# Substitutions in a minibinder against an SprT-like protein

The target was an SprT-like domain-containing protein from Eubacteriales.

Target sequence: MMKDKVVEILGTLYTIHFDVPDGKMPEGADGCMDQSIHQIRIAEFESDRNTIQDMDSYRKKVLRHEIIHAFLYESGMWNNSGSTNCWGMDETITDWITIQSPKLFRTFKEADCL

Starting binder: NRFISLYIDAFIDVFADEYLLSNPTDEQAKRFFASLVDKLAKKYGEEEGISREEVKEEALKAAQSSLKNSKNELAKKLAKIFEEVLKNS

Computed backbone of the complex, before any changes:
């Protein structure tokens, strides 16, 4: 069972919970980021001999995904109003990705998901 | 540089899952990916001494990984467009 981790995302502390049972995950989700309580949850994976052979690598990929969601939220790029999205495939987003790259690299190192 | 490929791979997945990227035209996606590679190459060249060709190689790894491994059809479409941009630049 993996221990919880704490990472700082743009000045806000997030707790990462691993091995979360399916009943405590959104339906069908391998990971989720809940900005209201600053939590990232990574599902408990039960390896199937015919499906996923490197569960550690997959778990890291899921965690990288959720950390990016937290960065989008904490930087104001996430639409909180429930209306249409607030960013797309444009120069604002290419700039954002490029500028955030060193911070995301450091956070991935802190979370041990490189 | 392995971080670059992991970083780009994570964003292809985020774009496919985020409502924000639903239904881009192929041309929008091509311009977006070309601009992204150019900006990352300039940044890593200036700050890390990593060549533009190495950045393109890492981005290609990320696109090809998504083509092979993603369960999301939009992610595969975006990865295909990205691969085409990288091979033609």
């Amino acid at each position: 069972m993996m221990k919880d981790k704490v990472v700082e995302i743009l000045g806000t502390l997030y707790t990462i919970h691993f091995d979360v049972p399916d009943g405590k995950m959104p339906e069908g989700a391998d990971g989720c980021m809940d900005q209201s309580i600053h939590q990232i949850r990574i599902a408990e994976f039960e390896s199937d001999r015919n499906t996923i052979q490197d569960m550690d690598s997959y778990r890291k990929k899921v965690l990288r995904h959720e950390i990016i969601h937290a960065f989008l939220y904490e930087s104001g790029m996430w639409n909180n109003s429930g209306s249409t999205n607030c960013w797309g495939m444009d120069e604002t987003i290419t700039d954002w990705i490029t500028i955030q790259s060193p911070k995301l690299f450091r956070t991935f190192k802190e979370a041990d998901c490189l | 540089n392995r971080f670059i490929s992991l970083y780009i791979d994570a964003f292809i997945d985020v774009f496919a899952d985020e409502y924000l990227l639903s239904n881009p035209t192929d041309e929008q996606a091509k311009r977006f990916f070309a601009s992204l590679v150019d900006k990352l190459a300039k940044k890593y060249g200036e700050e890390e001494g990593i060549s533009r060709e190495e950045v393109k190689e890492e981005a290609l790894k990320a696109a090809q990984s998504s083509l092979k491994n993603s369960k999301n059809e939009l992610a595969k479409k975006l990865a295909k467009i990205f691969e085409e941009v990288l091979k033609n630049s």

All structures and binding outcomes here were computed, and none was measured.

## The end of binder helix 1

The first candidate carried L21K+S22I, at the end of binder helix 1, where neither original residue made steady contact with the target. The pair was predicted to leave the binder's hold tighter than in the starting design. K21 stayed clear of the target, but I22 settled against target W87, G88 and M89, while binder E18 lost its hydrogen bond and packing with target H69. A larger nonpolar side chain covering this loop probably helped, although S22I was not tested alone. This candidate became the template, the best design so far and the basis for further substitutions.

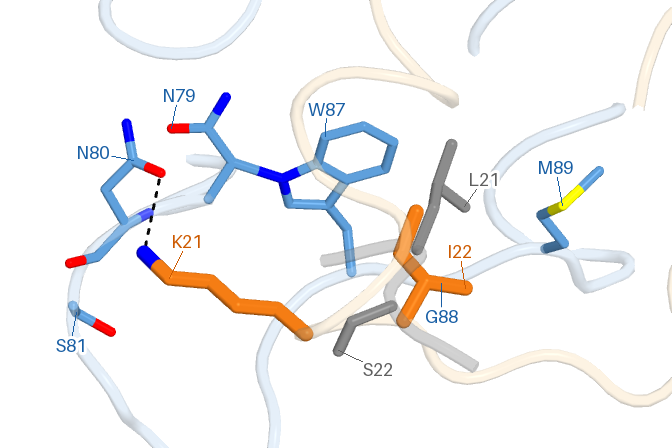
L21K+S22I near target W87, G88 and M89, with old side chains in gray, new ones in orange and target residues in blue. Throughout, dashed lines are the polar contacts of just the one model drawn; the discussion ignores those that don't recur across predictions.

## Nonpolar and charged contacts along helices 1 and 2

F11Q+S35N changed both helices. Binder F11, in helix 1, lay against target I68, W96, I97 and L104, and S35, in helix 2, hydrogen-bonded to target E91. With these substitutions, the modelled association seemed to deteriorate sharply, and the binder could not be placed reliably. Glutamine's polar amide is costly to bury among nonpolar residues, a plausible cause, though N35 may have contributed.

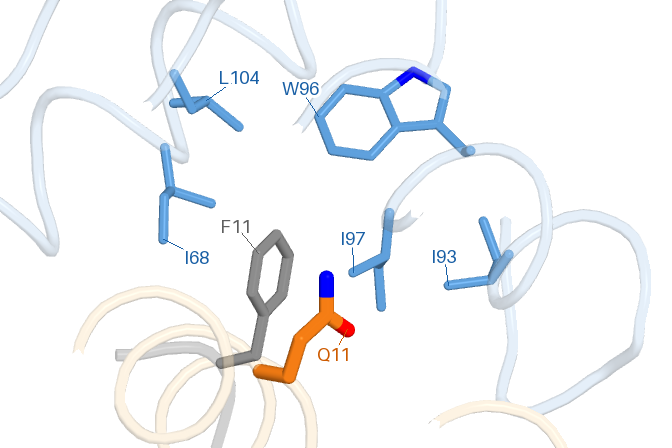
F11Q overlaid on the template's pose, with target I68, W96, I97 and L104.

D13N+P24V replaced a helix 1 aspartate that formed a salt bridge with target K61 and a loop proline that rested on target M89. When introduced into the template, the pair greatly impaired predicted binding. No dependable complex emerged. Asparagine keeps aspartate's shape without its charge, and valine lacks proline's restraint on the backbone, so either a lost charge pair or a floppier loop could have been responsible.

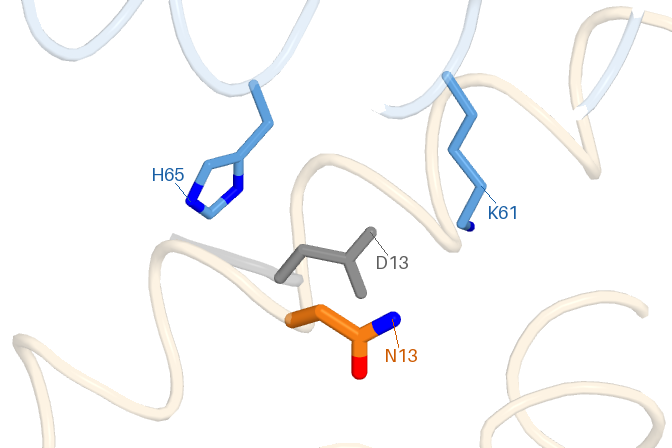
D13N overlaid on the template's pose, beside target K61 and H65.

In D9Y+K39Y, two charged binder residues became tyrosines. D9, in helix 1, paired with target K61. K39, in helix 2, formed salt bridges with target E91 and D95, hydrogen-bonded to T94 and the E91 backbone, and lay along T94, D95 and T98. The predicted hold was far looser than the template's, with the binder's position uncertain. Neutral rings cannot form salt bridges, so charge complementarity was probably lost at both sites.

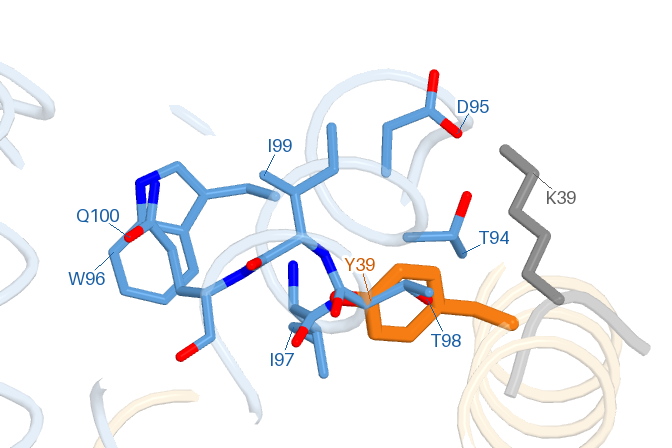
K39Y overlaid on the template's pose, near target T94, D95 and T98.

Next came Y7H+Q28V. Binder Y7, in helix 1, hydrogen-bonded to the backbone of target I97 and nestled against I97, S101 and L104, whereas Q28, in helix 2, only grazed target M89. The computed association seemed to deteriorate severely, leaving no trustworthy arrangement to inspect. Histidine is shorter and more polar than tyrosine and may have been unable to reach the backbone while covering the same surface. Valine, a poor helix former, could also have contributed.

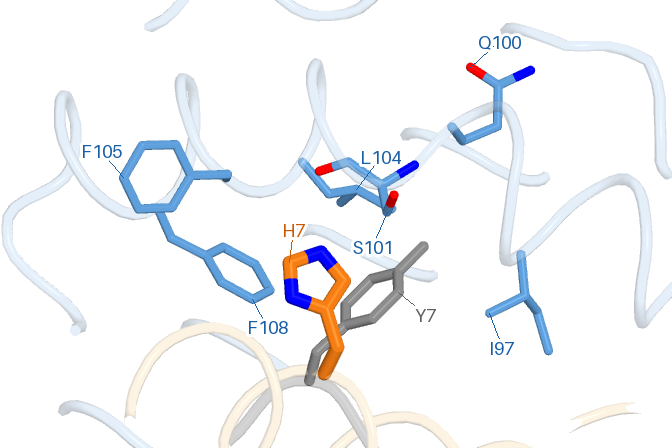
Y7H overlaid on the template's pose, among target I97, S101 and L104.

## Around target W87 and M89

E18Q+F32V altered binder E18, in helix 1 against target W87, and F32, in helix 2 across target M89, D90, I93 and T94. These substitutions were predicted to impair binding greatly. Q18 still touched W87, and V32 kept M89, D90 and T94 but no longer reached I93. Binder I22 also lost target G88, and binder F33 lost target M89. The small valine probably left this surface underfilled, although the removal of E18's charge could not be judged separately.

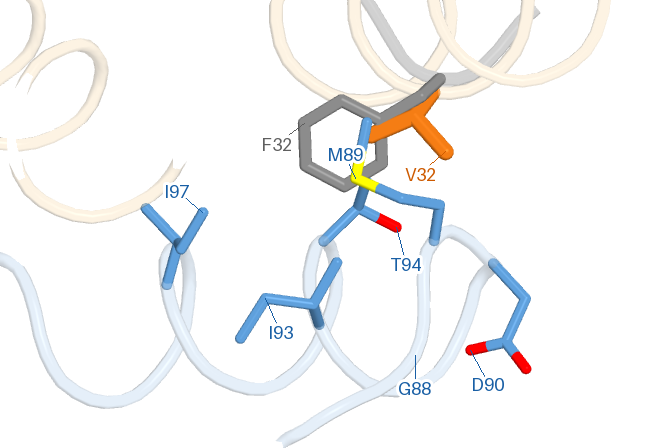
F32V beside target M89, D90, I93 and T94.

V14T+D17Y changed neighboring turns of helix 1. Binder V14 sat against target H65, I68 and W87, and D17 hydrogen-bonded to H65. The pair left the modelled hold much looser than the template's, and no well-defined complex was found. Threonine is close to valine in shape but may have put a hydroxyl where a methyl group was preferred. Tyrosine, far longer than aspartate, was unlikely to reproduce the bond to H65.

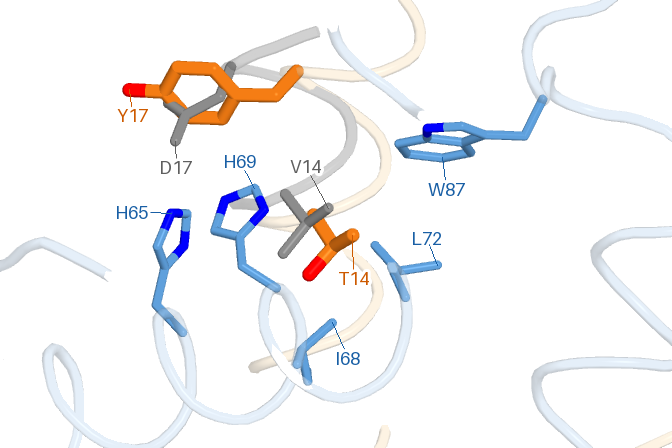
V14T+D17Y overlaid on the template's pose, with target H65, I68, H69 and W87.

## The target surface from I93 to L104

Y7F+D13M revisited binder Y7, with its hydrogen bond to the target I97 backbone, and D13, the partner of target K61. The predicted association seemed to deteriorate drastically, and the binding geometry was unreliable. Phenylalanine keeps the ring but lacks the hydroxyl, and methionine has no charge. Each removed a polar interaction, so this candidate could not show which mattered more.

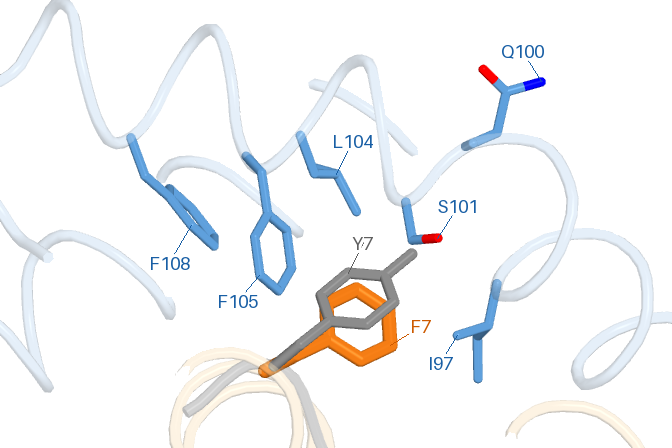
Y7F among target I97, S101, L104 and F105.

Y7R+K43R put arginine in place of the same tyrosine and of binder K43, which lay over target T98 and P102 from helix 2. In the model, the pair severely impaired binding and gave no credible placement. Arginine can donate hydrogen bonds, but its flexible, charged side chain probably suited the surface of I97 and L104 poorly. The histidine, phenylalanine and arginine results were all consistent with a need for tyrosine's ring and hydroxyl together, although each came with a second substitution.

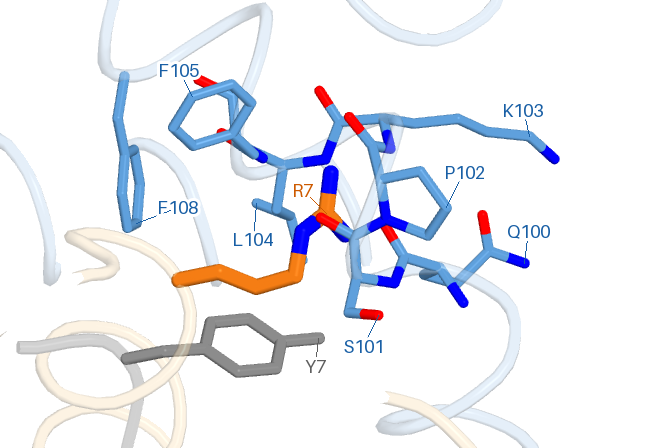
Y7R overlaid on the template's pose, near target S101, L104 and F105.

F15N+K39R changed binder F15, which reached from helix 1 to target W87, M89, I93 and I97, and K39, the partner of target E91 and D95. The hold was predicted to be far looser than the template's, and the pose was left in doubt. Small, polar asparagine probably could not fill the nonpolar site. Arginine retained the positive charge, but whether its broader tip fitted could not be told from this pair.

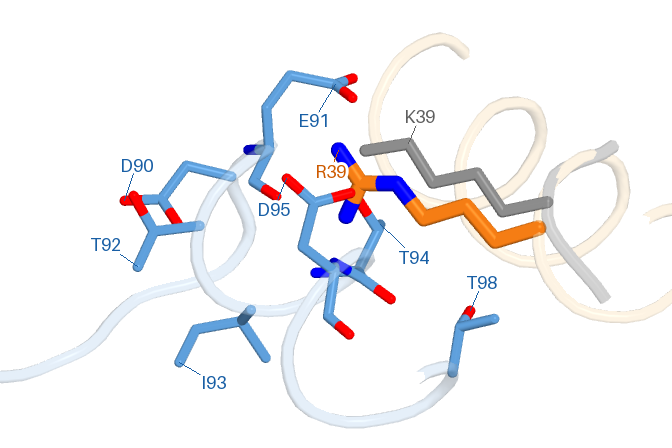
K39R overlaid on the template's pose, with target E91, T94 and D95.

F11I+F15W replaced adjacent rings on helix 1. Binder F11 touched target I68, W96, I97 and L104, and F15 touched W87, M89, I93 and I97. With this pair, the computed association seemed to improve. W15 kept the phenylalanine's partners, reached target L72 and hydrogen-bonded to the G88 backbone, while I11 touched only I97. Binder Y7 gained target I68, S35 gained T94, F32 exchanged D90 for I97, and F33 lost M89.

Tryptophan offers both a broad ring and an NH donor, which appeared to suit a nonpolar site edged by exposed backbone. Isoleucine may have made room for it while staying nonpolar, unlike the earlier glutamine. Neither could be credited alone, and both were carried forward in the new template.

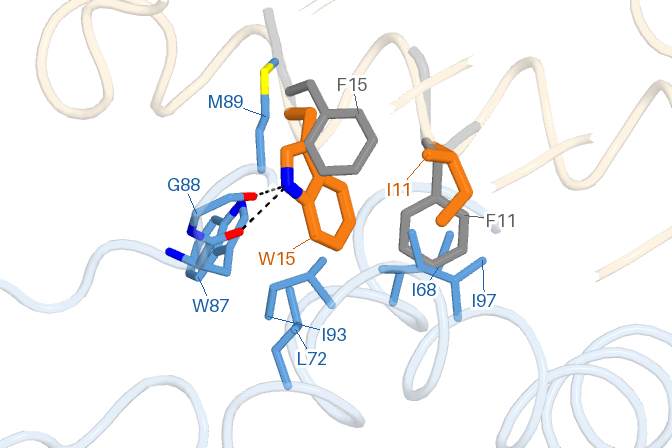
F11I+F15W with target I68, L72, W87, G88, M89, I93 and I97.

A10S+K43L changed binder A10, in helix 1 against target R64, and K43, over target T98 and P102. When introduced into the new template, the pair impaired predicted binding. S10 hydrogen-bonded to R64, but L43 only brushed T98 and S101. Binder D13 traded its salt bridge with target K61 for a hydrogen bond to H65. Binder W15 gained target W96 and E18 gained H69, while Y7 lost I68 and V14 lost W87. The new contacts apparently did not repay the lost salt bridge and packing, and the template was kept.

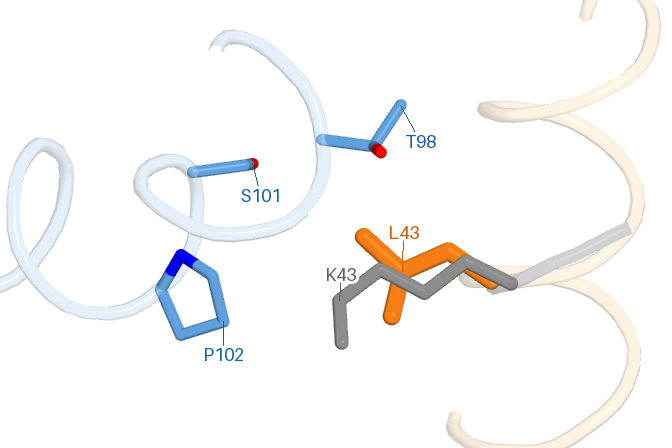
K43L beside target T98, S101 and P102.

## The target histidines and the face of binder helix 2

In V14L+K71M, binder V14 was by now in contact with target H65, I68, H69 and W87, while K71, in a binder loop, had no steady target partner. The substitutions left the predicted hold much looser than the template's, without a reliable bound structure. Leucine is nonpolar but longer than valine and branches differently, so it may have crowded a snug site. An indirect effect of M71 remained possible.

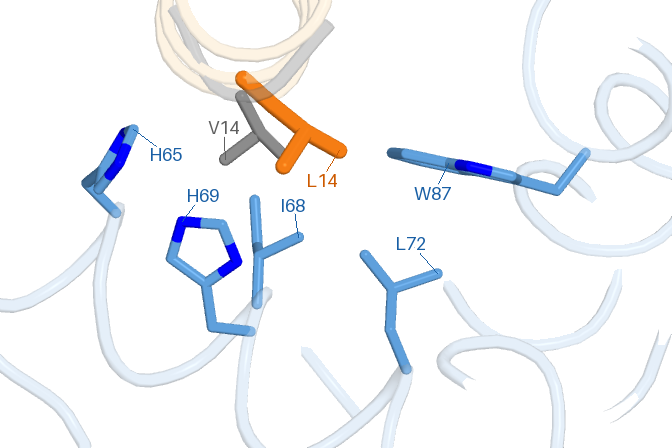
V14L among target H65, I68, H69 and W87.

E18F+K39S removed binder E18's contact-making glutamate beside target W87 and the lysine at 39 that bridged target E91 and D95. The modelled association seemed to deteriorate greatly, and the complex was poorly determined. Serine is neutral and too short to take over the lysine's network, which offered a likely explanation. Whether F18 could have lain against W87 was unresolved.

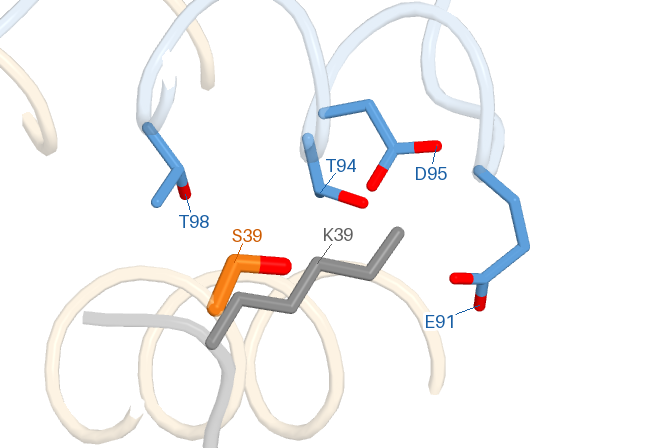
K39S overlaid on the template's pose, with target E91, T94, D95 and T98.

V14Y+W15S changed binder V14, beside target H65, I68, H69 and W87, and W15, which spanned target L72, W87, M89, I93 and I97 and bonded to G88. The pair was predicted to impair binding severely, and no convincing pose resulted. Serine probably emptied the large site, as asparagine may have done earlier. Tyrosine at 14 pointed from a different part of the helix and was more likely to crowd the histidines than to refill it.

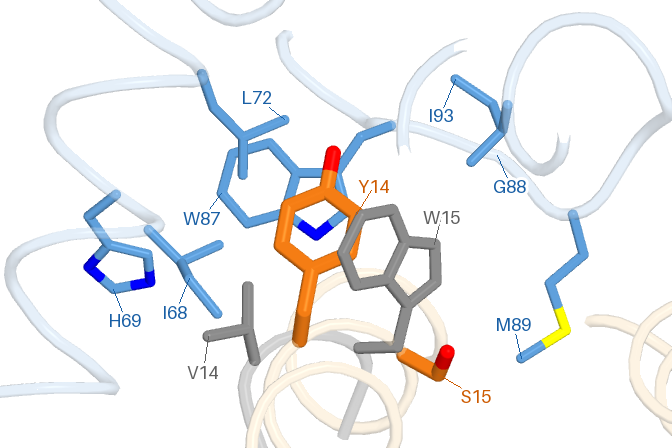
V14Y+W15S overlaid on the template's pose, near target H69, L72, W87 and M89.

V14F+K39Y placed rings at binder V14, next to target H65 and H69, and at K39, next to target E91 and D95. The computed hold was far looser than the template's, with no dependable orientation. Excess bulk at 14 and lost charge at 39 were both plausible causes. Every replacement of K39 had fared badly, but always in company.

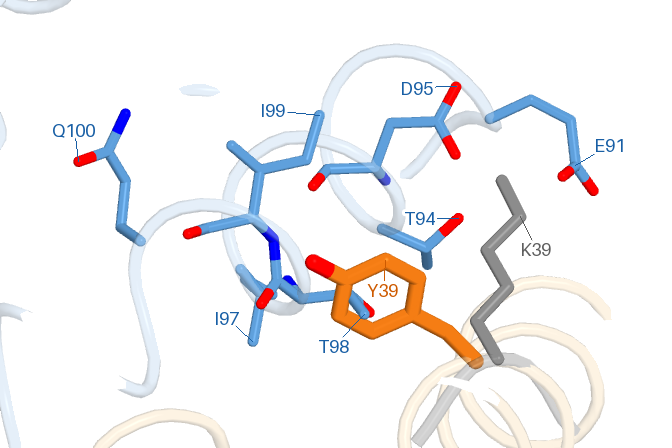
K39Y overlaid on the template's pose, beside target E91, T94, D95 and T98.

F32W+L36Y enlarged neighbors on helix 2, where binder F32 covered target M89, I93, T94 and I97, and L36 touched I97. The predicted association seemed to deteriorate sharply, and the binder's location was uncertain. The larger side chains may have overfilled the space near I97. Together with the valine result, this suggested that phenylalanine was about the size position 32 could use.

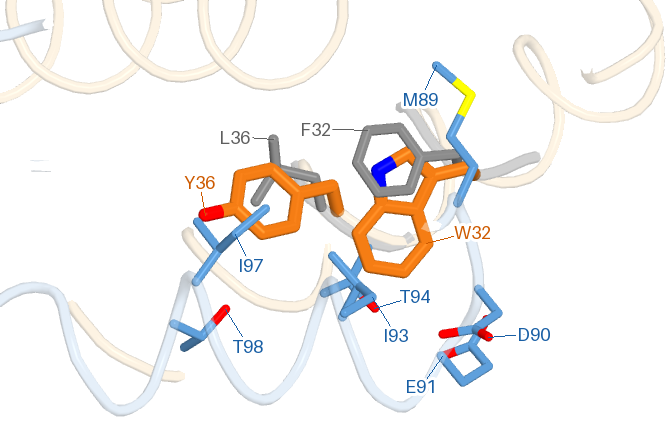
F32W+L36Y overlaid on the template's pose, with target M89, I93, T94 and I97.

V14P+L78E replaced binder V14, against target H65, I68, H69 and W87, and L78, which touched target M89 from helix 4. The substitutions greatly impaired modelled binding, and no reliable complex was obtained. Proline lacks the backbone NH that a helix needs and probably distorted helix 1, while glutamate would have brought a charge up to the nonpolar M89.

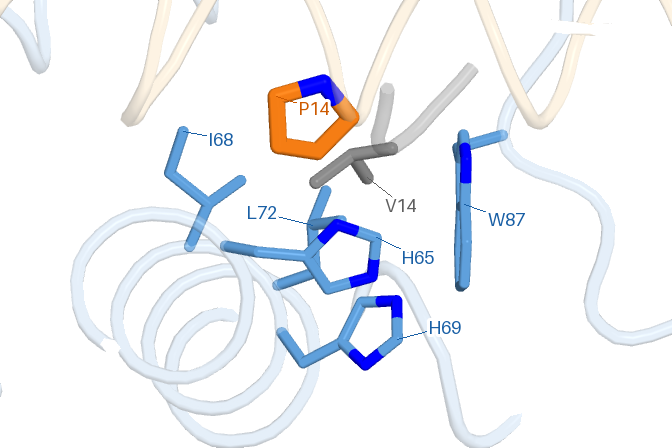
V14P overlaid on the template's pose, among target H65, I68, H69 and W87.

## The complete interface

The best design overall carried F11I+F15W+L21K+S22I. It was predicted to bind far better than the starting design, and its interface was modelled with confidence.

Final binder: NRFISLYIDAIIDVWADEYLKINPTDEQAKRFFASLVDKLAKKYGEEEGISREEVKEEALKAAQSSLKNSKNELAKKLAKIFEEVLKNS

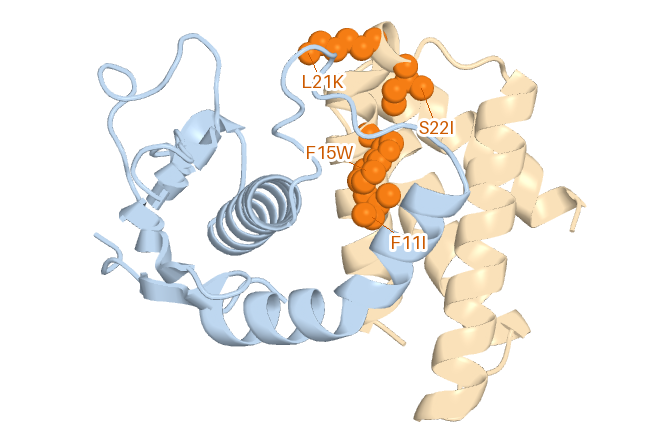
The final complex, with the target in pale blue, the binder in pale orange and side chains that differ from the start as orange spheres.

## What this target wants from a binder

Because substitutions came in pairs, the preferences at single positions were inferences. The predictions favored nonpolar coverage of target L72, W87, M89, I93 and I97. That meant tryptophan at binder position 15, which also bonded to the target G88 backbone, paired with isoleucine at 11. It also meant isoleucine at 22 over the target loop and phenylalanine at 32, supported by P24, L36 and L78. At binder position 14 they favored compact valine, and at 7 a tyrosine able to both cover target I97 and L104 and bond to the I97 backbone.

Around this core, the predictions favored matched polar partners: binder D9 and D13 for target K61, binder D17 for target H65 and H69, and binder K39 for target E91 and D95, with binder K43 lying over target T98 and P102.

They disfavored polar side chains at binder positions 11, 14 and 15, extra bulk or proline at 14, a smaller or larger residue at 32, replacement of Y7, and loss of the salt bridges. Added size was favored only where the target appeared to have room for it.